# Antibody contacts on a Myxococcota cold-shock protein

An arginine, with its long side chain and positive charge, stands out on a β-strand at one side of this site. The target is a cold-shock protein from Myxococcota, possibly a single domain of it, and the binder is an antibody Fv. Every structure here is computed, and each gain, loss or lack of effect is an estimate rather than a measurement.

Target sequence: MSNKFTGTVRHNDLEGGFLELVTDSGDVYRLSGAKPKVGQRVRVTGRVERGGFGIHMSGPALEVESIETL

Starting design: VH: QVQLVESGGGLIQPGGSLRLSCAASGFTISDYAMSWVRQAPGKGLEWVSVIYSSGNTYYADSVKGRFTISRDNSKNTLYLQMNSLRAEDTAVYYCARWDVGSPAFAYWGQGTLVTVSS VL: QSALTQPPSASGSPGQSVTISCTGTSSVFGDYNLVSWYQQHPGKAPKLMIYEVSKRASGVPDRFSGSKSGNTASLTVSGLQAEDEADYYCSSWVVQELRTVFGGGTKLTVL

The predicted pose of the binder on its target:
């Protein structure tokens, strides 16, 4: 069940760094399965991953199926 | 046609409270990020607060803890509850909406004046 | 909260070009291209002119253009007309804080 997410790619410095998508709706997802450039406006098609190793992780992940630079 | 109409401004004493309203038409308010932006007389624009379509809210440090942004989706109306008002809160208050697909304020109301004076 | 720095004033004669600068930190600019520019005439609400550095808002004439290099964004108004006399604000959405900042504004005078 894939959905579309439009937003801006940012870098999160925690734990050695990772990429996030800040959606125009104000939600924040960790990006998995793609490495777009920081600062890009993108539309992501993908699935929100809930659960997994949540013991020391916070926030949902977005598993990228495709990504379009806007 | 997108319209934003602010109301609720007026003269209030320091320490008082006031609630501003922004009636929206031509779009569904809960689908967009909505902000309050203020401008003190003779001064520049200052961003005050945002409510995102997700419902998440953020505030300028100058108003945090005193102001609350909210919306009533059934009335398609944005609010700013202002408590513990100070002289430096004197300003014209605008509501503003982002453009479609961009974090830029494409739509503005006419503003409502809040004067905080003893 | 990040500050954006603009010159307080700028001027030019009709037909000339004027460039207004907007300088921020790397956390606001750097790799982020989210600066916008607003025009405000006295007694009126701000009007969006430029967004995402260089994109013109609907109905904005092409004599308004924007650019960014490093931590400085620029608004250029060419072919100055009397109606361009106004205050101009840069602004950026700060993606790290999910908040917006404005510059202090530049009063543009057409001589």
């Amino acid at each position: 069940m894939s959905n579309k997410f439009t937003g801006t790619v940012r870098h999160n410095d925690l734990e050695g760094g990772f990429l996030e998508l800040v959606t125009d709706s104000g939600d924040v997802y960790r990006l998995s399965g793609a490495k777009p450039k920081v600062g890009q406006r993108v539309r992501v098609t993908g699935r929100v991953e809930r659960g997994g190793f949540g013991i020391h992780m916070s926030g949902p992940a977005l598993e990228v199926e495709s990504i379009e630079t806007l | 046609q997108v319209q934003l109409v602010e109301s609720g401004g007026g003269l209030i004493q320091p320490g008082g409270s006031l609630r501003l309203s922004c009636a929206a038409s031509g779009f569904t308010i809960s689908d967009y990020a909505m902000s309050w932006v203020r401008q003190a007389p003779g001064k520049g624009l200052e961003w005050v607060s945002v409510i995102y379509s997700s419902g998440n809210t953020y505030y300028a440090d100058s108003v945090k803890g005193r102001f609350t942004i909210s919306r009533d989706n059934s009335k398609n109306t944005l609010y700013l509850q202002m408590n513990s008002l100070r002289a430096e809160d004197t300003a014209v208050y605008y509501c503003a909406r982002w453009d479609v697909g961009s974090p830029a304020f494409a739509y503005w109301g006419q503003g409502t004046l809040v004067t905080v004076s003893s | 909260q990040s500050a954006l720095t603009q010159p307080p004033s700028a001027s030019g004669s009709p037909g000339q070009s004027v460039t207004i600068s907007c300088t921020g930190t790397s956390s606001v600019f750097g790799d982020y291209n989210l600066v916008s520019w607003y025009q405000q005439h006295p007694g009126k609400a701000p009007k969006l002119m430029i967004y995402e550095v260089s994109k013109r808002a609907s109905g904005v004439p092409d004599r308004f253009s924007g650019s960014k290099s490093g931590n400085t964004a620029s608004l250029t108004v060419s072919g100055l007309q009397a109606e361009d006399e106004a205050d101009y604000y840069c602004s950026s959405w700060v993606v790290q804080e999910l908040r917006t900042v404005f510059g202090g504004g530049t009063k543009l005078t057409v001589l």

Numbering runs sequentially along each chain, not by an antibody scheme. Binder residues are marked heavy-chain or light-chain; all others belong to the target.

The arginine is R41. The site also takes in strand residues T8 to H11 and V22, the D24 to D27 turn, and V38 to Q40. At the start, CDR-H2 lies against S25 and G26, CDR-H3 reaches D24 and R41, and the light chain covers T8, R10, H11, V22, V38, G39 and R41. Each round mutates the working design, the best so far, and is judged against it.

## Round 1: heavy-chain S53->Y

Heavy-chain S53, in CDR-H2, rests against S25. With tyrosine, the design is a much poorer predicted binder and is set aside. No reliable pose emerges, perhaps because a large ring cannot fit so close to the turn.

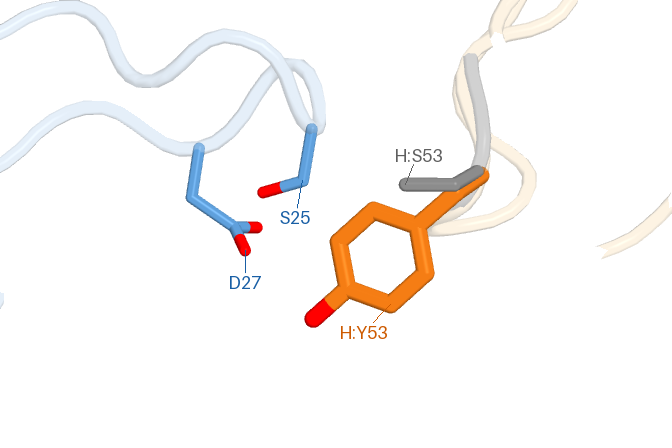
Heavy-chain S53->Y near S25 and D27, with the old side chain gray, the new one orange and target residues blue. The close-ups each come from a single predicted structure, whose polar contacts are dashed; the description keeps to bonds found in a majority of the models.

## Round 2: heavy-chain S102->R

Heavy-chain S102, in CDR-H3, only grazes D24 and R41. Arginine brings a predicted gain and joins the working design.

It merely brushes D24, so its own contacts do not explain the result. Nearby, heavy-chain G101 moves its backbone hydrogen bond from R41 to D24, and heavy-chain V100 replaces heavy-chain W98 against D24. The benefit may come from this rearrangement.

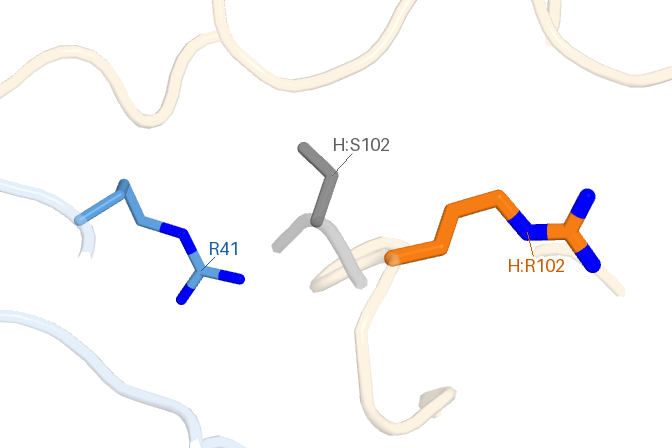
Heavy-chain S102->R beside R41.

## Round 3: light-chain V95->S

Light-chain V95, in CDR-L3, hydrogen-bonds to R10 through its backbone. Serine causes a large predicted loss, so valine stays. The complex cannot be modelled with confidence. Since serine offers the same backbone, the branched, nonpolar side chain probably helps seat the loop.

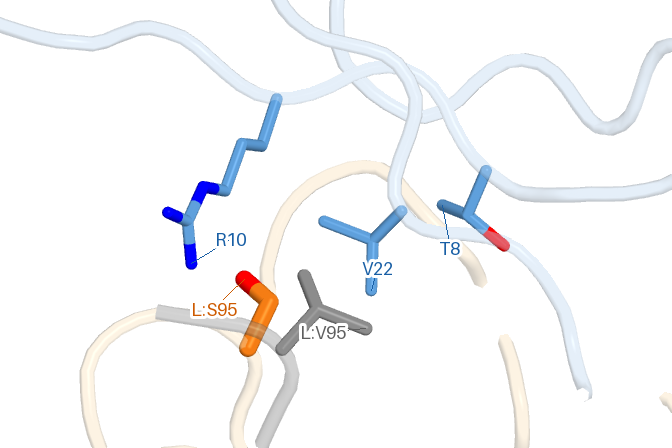
Light-chain V95->S with T8, R10 and V22.

## Round 4: heavy-chain P103->R

Heavy-chain P103, in CDR-H3, lies against R41. The arginine variant is expected to be a stronger binder and becomes the working design.

The new residue still leans on R41 and adds hydrogen bonds to T8 and the G39 backbone. Its reach and hydrogen-bond donors likely outweigh the cost of a neighbouring positive charge. Light-chain Y32 also gains a bond to the H11 backbone.

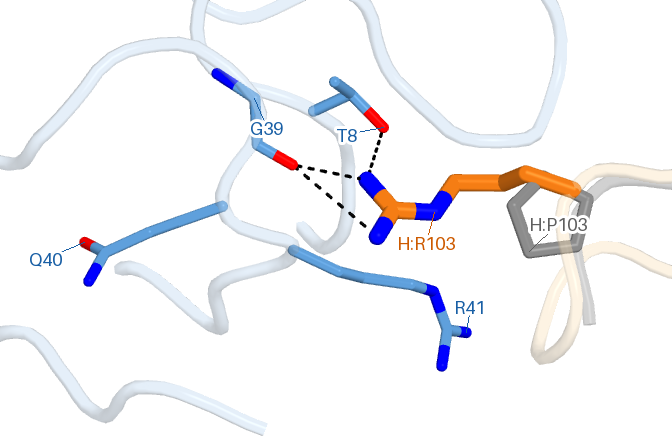
Heavy-chain P103->R among T8, G39, Q40 and R41.

## Round 5: heavy-chain Y52->G

Heavy-chain Y52, in CDR-H2, covers S25 and G26. Glycine is predicted to be very harmful and is dropped. The variant has no dependable pose, which suggests that the tyrosine side chain helps hold the antibody on the turn.

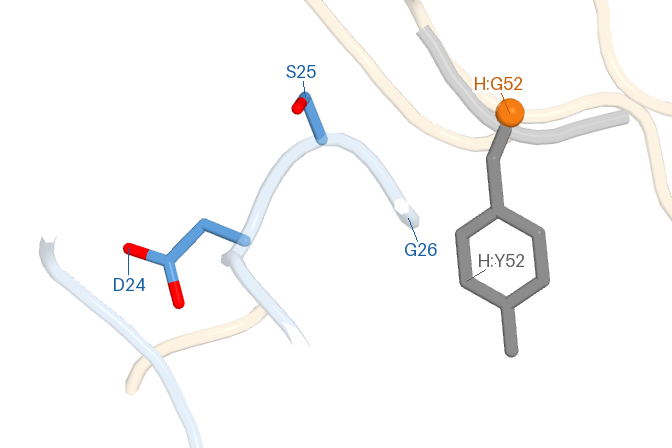
Heavy-chain Y52->G beside D24, S25 and G26.

## Round 6: heavy-chain Y52->F

This mutation keeps the ring that lies on S25 and G26 and removes only its hydroxyl. The result is a far poorer predicted binder, and tyrosine remains. Again the placement is uncertain. The tyrosine shows no hydrogen bond to the target, so the contacts leave this sensitivity unexplained.

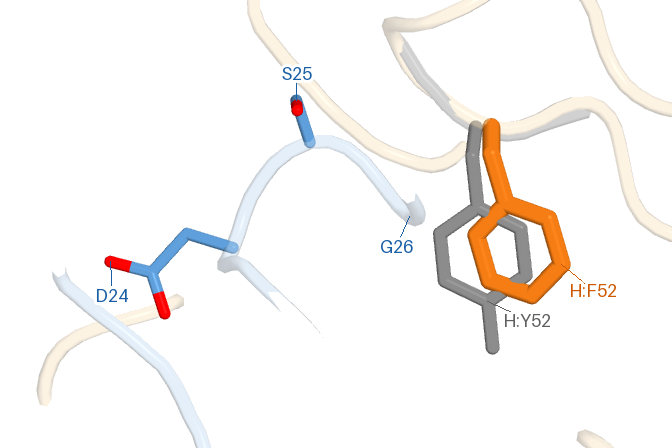
Heavy-chain Y52->F beside D24, S25 and G26.

## Round 7: light-chain Y32->F

Light-chain Y32, in CDR-L1, sits against R10, V38 and G39 and hydrogen-bonds to the H11 backbone. Phenylalanine gives a predicted loss and is not kept. Only the V38 contact survives, so the hydroxyl probably tethers the ring where it can meet the other residues.

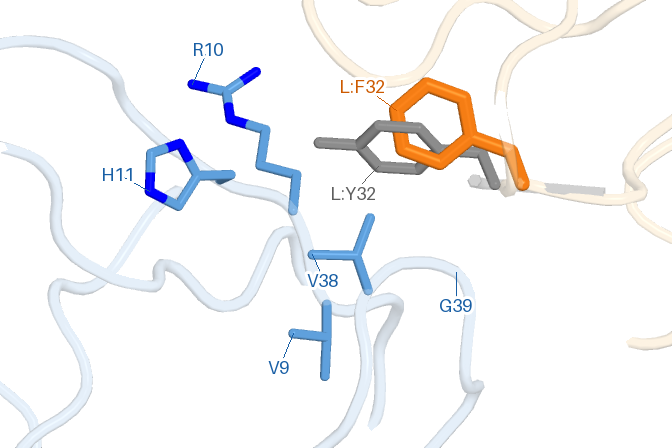
Light-chain Y32->F with V9, R10, H11, V38 and G39.

## Round 8: heavy-chain S54->N

Heavy-chain S54, in CDR-H2, touches S25 and hydrogen-bonds to its backbone through both main chain and side chain. Asparagine is predicted to be helpful and is carried forward.

It keeps those contacts, settles against G26, and adds bonds to the G26 backbone and D27, while heavy-chain N56 loses its own bond to G26. The longer amide seems well suited to the turn's exposed polar groups.

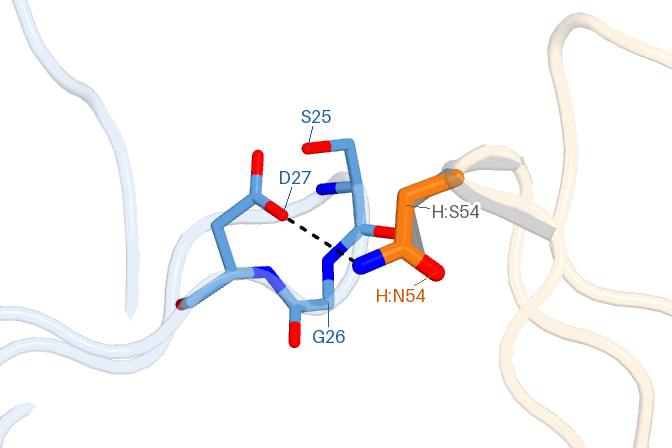
Heavy-chain S54->N with S25, G26 and D27.

## Round 9: light-chain Y32->L

Leucine replaces the tyrosine that links R10, H11, V38 and G39. A weaker binder is expected, and the working design is unchanged. Like phenylalanine, leucine retains only V38, suggesting that nonpolar bulk does just part of the job.

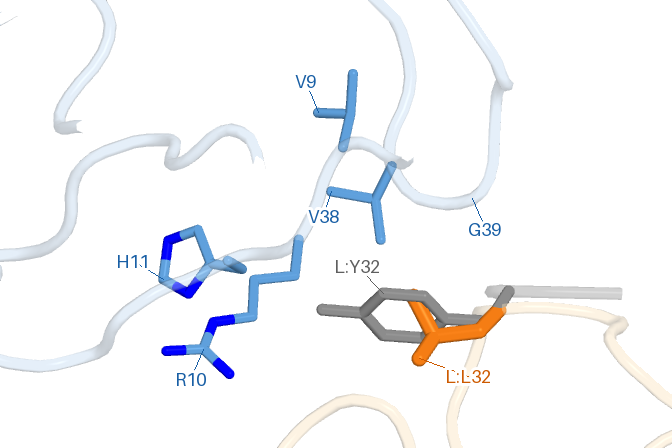
Light-chain Y32->L with V9, R10, H11, V38 and G39.

## Round 10: heavy-chain N54->H

Heavy-chain N54 hydrogen-bonds to S25, G26 and D27. Histidine makes a poorer predicted binder, so asparagine stays. The main-chain bond to S25 and the bond to D27 persist, but the side-chain bonds to the S25 and G26 backbone disappear. The ring probably cannot match the amide's geometry.

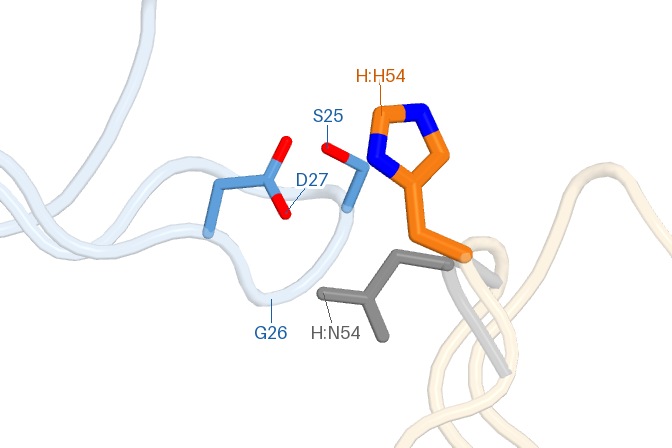
Heavy-chain N54->H with S25, G26 and D27.

## Round 11: heavy-chain N56->D

Heavy-chain N56, in CDR-H2, now makes only slight contact with G26. Aspartate leads to a large predicted loss and is discarded. There is no trustworthy pose to inspect, but a negative charge may be unwelcome near a turn carrying D24, D27 and backbone carbonyls.

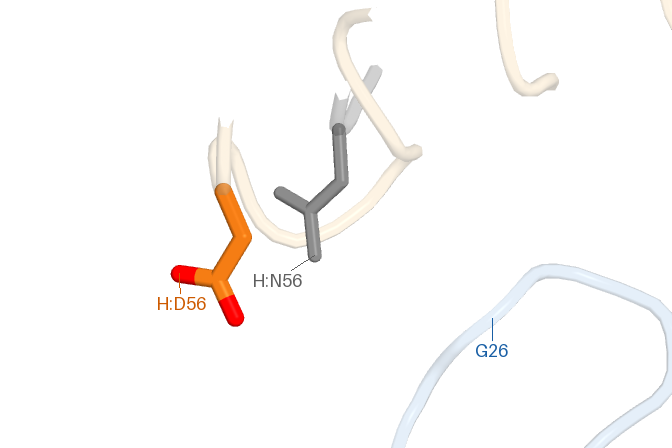
Heavy-chain N56->D near G26.

## Round 12: light-chain Y32->G

Glycine removes the whole side chain that meets R10, H11, V38 and G39. This variant is expected to be a much weaker binder and is left behind.

The glycine hardly reaches T8 and G39, and the pose moves. CDR-H3 gains contacts with D24 and S25, while heavy-chain N54 loses its hold on S25. Bulk here apparently helps orient the whole Fv.

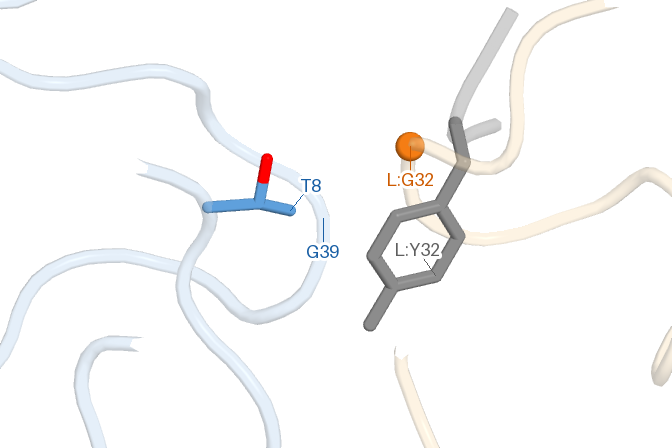
Light-chain Y32->G near T8 and G39.

## Round 13: heavy-chain V100->K

Heavy-chain V100, in CDR-H3, rests on D24 and bonds to R41 through its backbone. Lysine is predicted to be harmless but no better, so valine is retained. The D24 contact remains without becoming a salt bridge, and the R41 bond is lost. The position seems fairly tolerant.

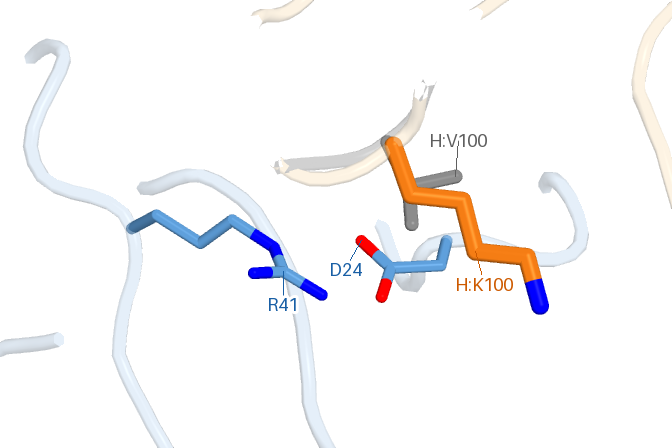
Heavy-chain V100->K with D24 and R41.

## Round 14: heavy-chain Y52->L

Leucine puts a branched, nonpolar group in place of the ring on S25 and G26. The predicted loss is large, and the working design keeps tyrosine. As with glycine and phenylalanine, no convincing pose is found, so both ring and hydroxyl may be needed.

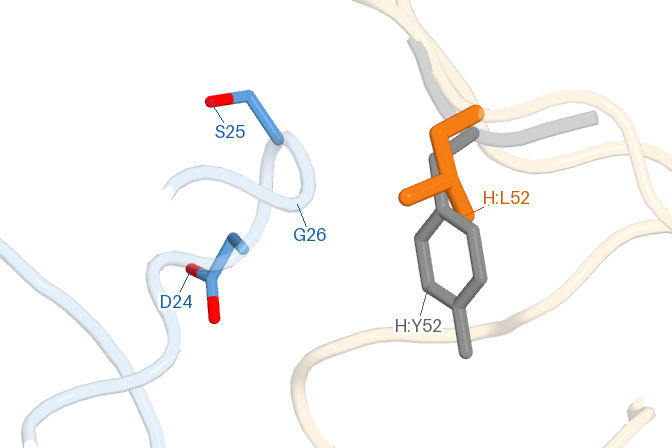
Heavy-chain Y52->L beside D24, S25 and G26.

## Round 15: light-chain Y32->S

Serine offers a hydroxyl without the ring that lies on R10, V38 and G39 and reaches H11. It is predicted to be very harmful and is not adopted. The pose shifts as with glycine, and heavy-chain N54 again lets go of S25. Serine is presumably too short to fill the space or reach H11.

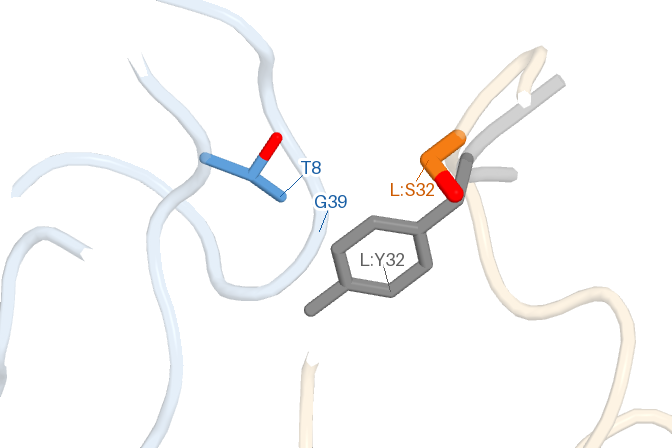
Light-chain Y32->S near T8 and G39.

## Round 16: heavy-chain R103->L

Heavy-chain R103 bonds to T8 and the G39 backbone while lying along R41. With leucine the design is expected to bind more weakly, so arginine stays. Leucine only skims T8 and R41 and forms neither bond, supporting the idea that this position needs a long hydrogen-bond donor.

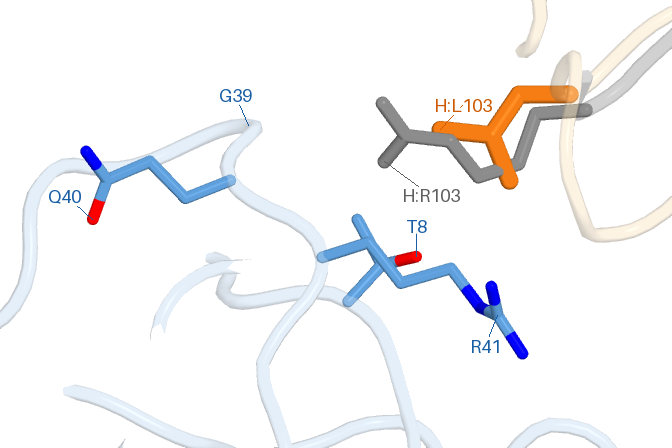
Heavy-chain R103->L among T8, G39, Q40 and R41.

## Round 17: heavy-chain S53->L

In the working design, heavy-chain S53 just brushes D24 and S25. Leucine yields a much poorer predicted binder and is dropped. No secure pose results, hinting that light contact here does not mean spare room.

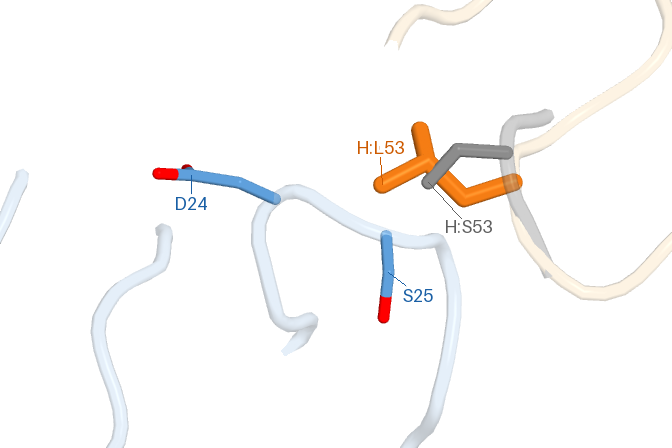
Heavy-chain S53->L near D24 and S25.

## Round 18: heavy-chain S53->Y

The mutation from round 1 returns on the current working design, where the serine sits lightly by D24 and S25. A large predicted loss follows, and serine stays. The pose is again unresolved, consistent with crowding that the intervening mutations have not relieved.

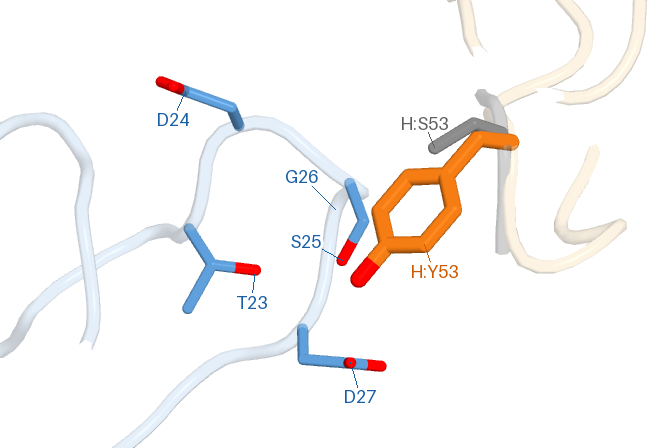
Heavy-chain S53->Y beside the target stretch from T23 to D27.

## The resulting design

The best design is the one from round 8, carrying heavy-chain S54->N/S102->R/P103->R. It is a far better predicted binder than the start, and its interface is modelled with confidence.

Final design: VH: QVQLVESGGGLIQPGGSLRLSCAASGFTISDYAMSWVRQAPGKGLEWVSVIYSNGNTYYADSVKGRFTISRDNSKNTLYLQMNSLRAEDTAVYYCARWDVGRRAFAYWGQGTLVTVSS VL: QSALTQPPSASGSPGQSVTISCTGTSSVFGDYNLVSWYQQHPGKAPKLMIYEVSKRASGVPDRFSGSKSGNTASLTVSGLQAEDEADYYCSSWVVQELRTVFGGGTKLTVL

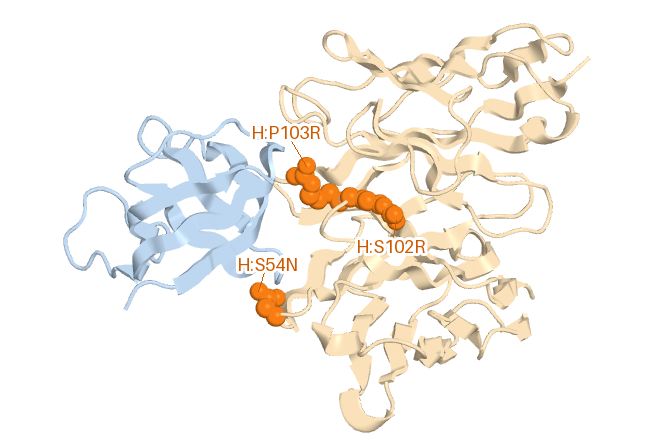
The final complex, with the target pale blue, the binder pale orange and the side chains that differ from the start as orange spheres.

## What the predictions favor

At the D24 to D27 turn, the predictions favor tyrosine at heavy-chain 52, a small serine at heavy-chain 53 and a hydrogen-bonding amide at heavy-chain 54. They disfavor bulk at heavy-chain 53, aspartate at heavy-chain 56, and even the loss of the hydroxyl at heavy-chain 52.

In CDR-H3, they favor arginine at heavy-chain 103, long enough to bond with T8 and G39 while lying against R41. Arginine at heavy-chain 102 also helps, possibly indirectly, and heavy-chain 100 accepts valine or lysine.

Around R10 and H11, they favor tyrosine at light-chain 32 and valine over serine at light-chain 95, whose backbone joins that of light-chain Q96 in bonding to R10. At light-chain 32, nonpolar substitutes lower predicted binding, and small ones lower it further and displace the pose. Overall, the models prefer side chains that fit closely and reach the target's exposed backbone.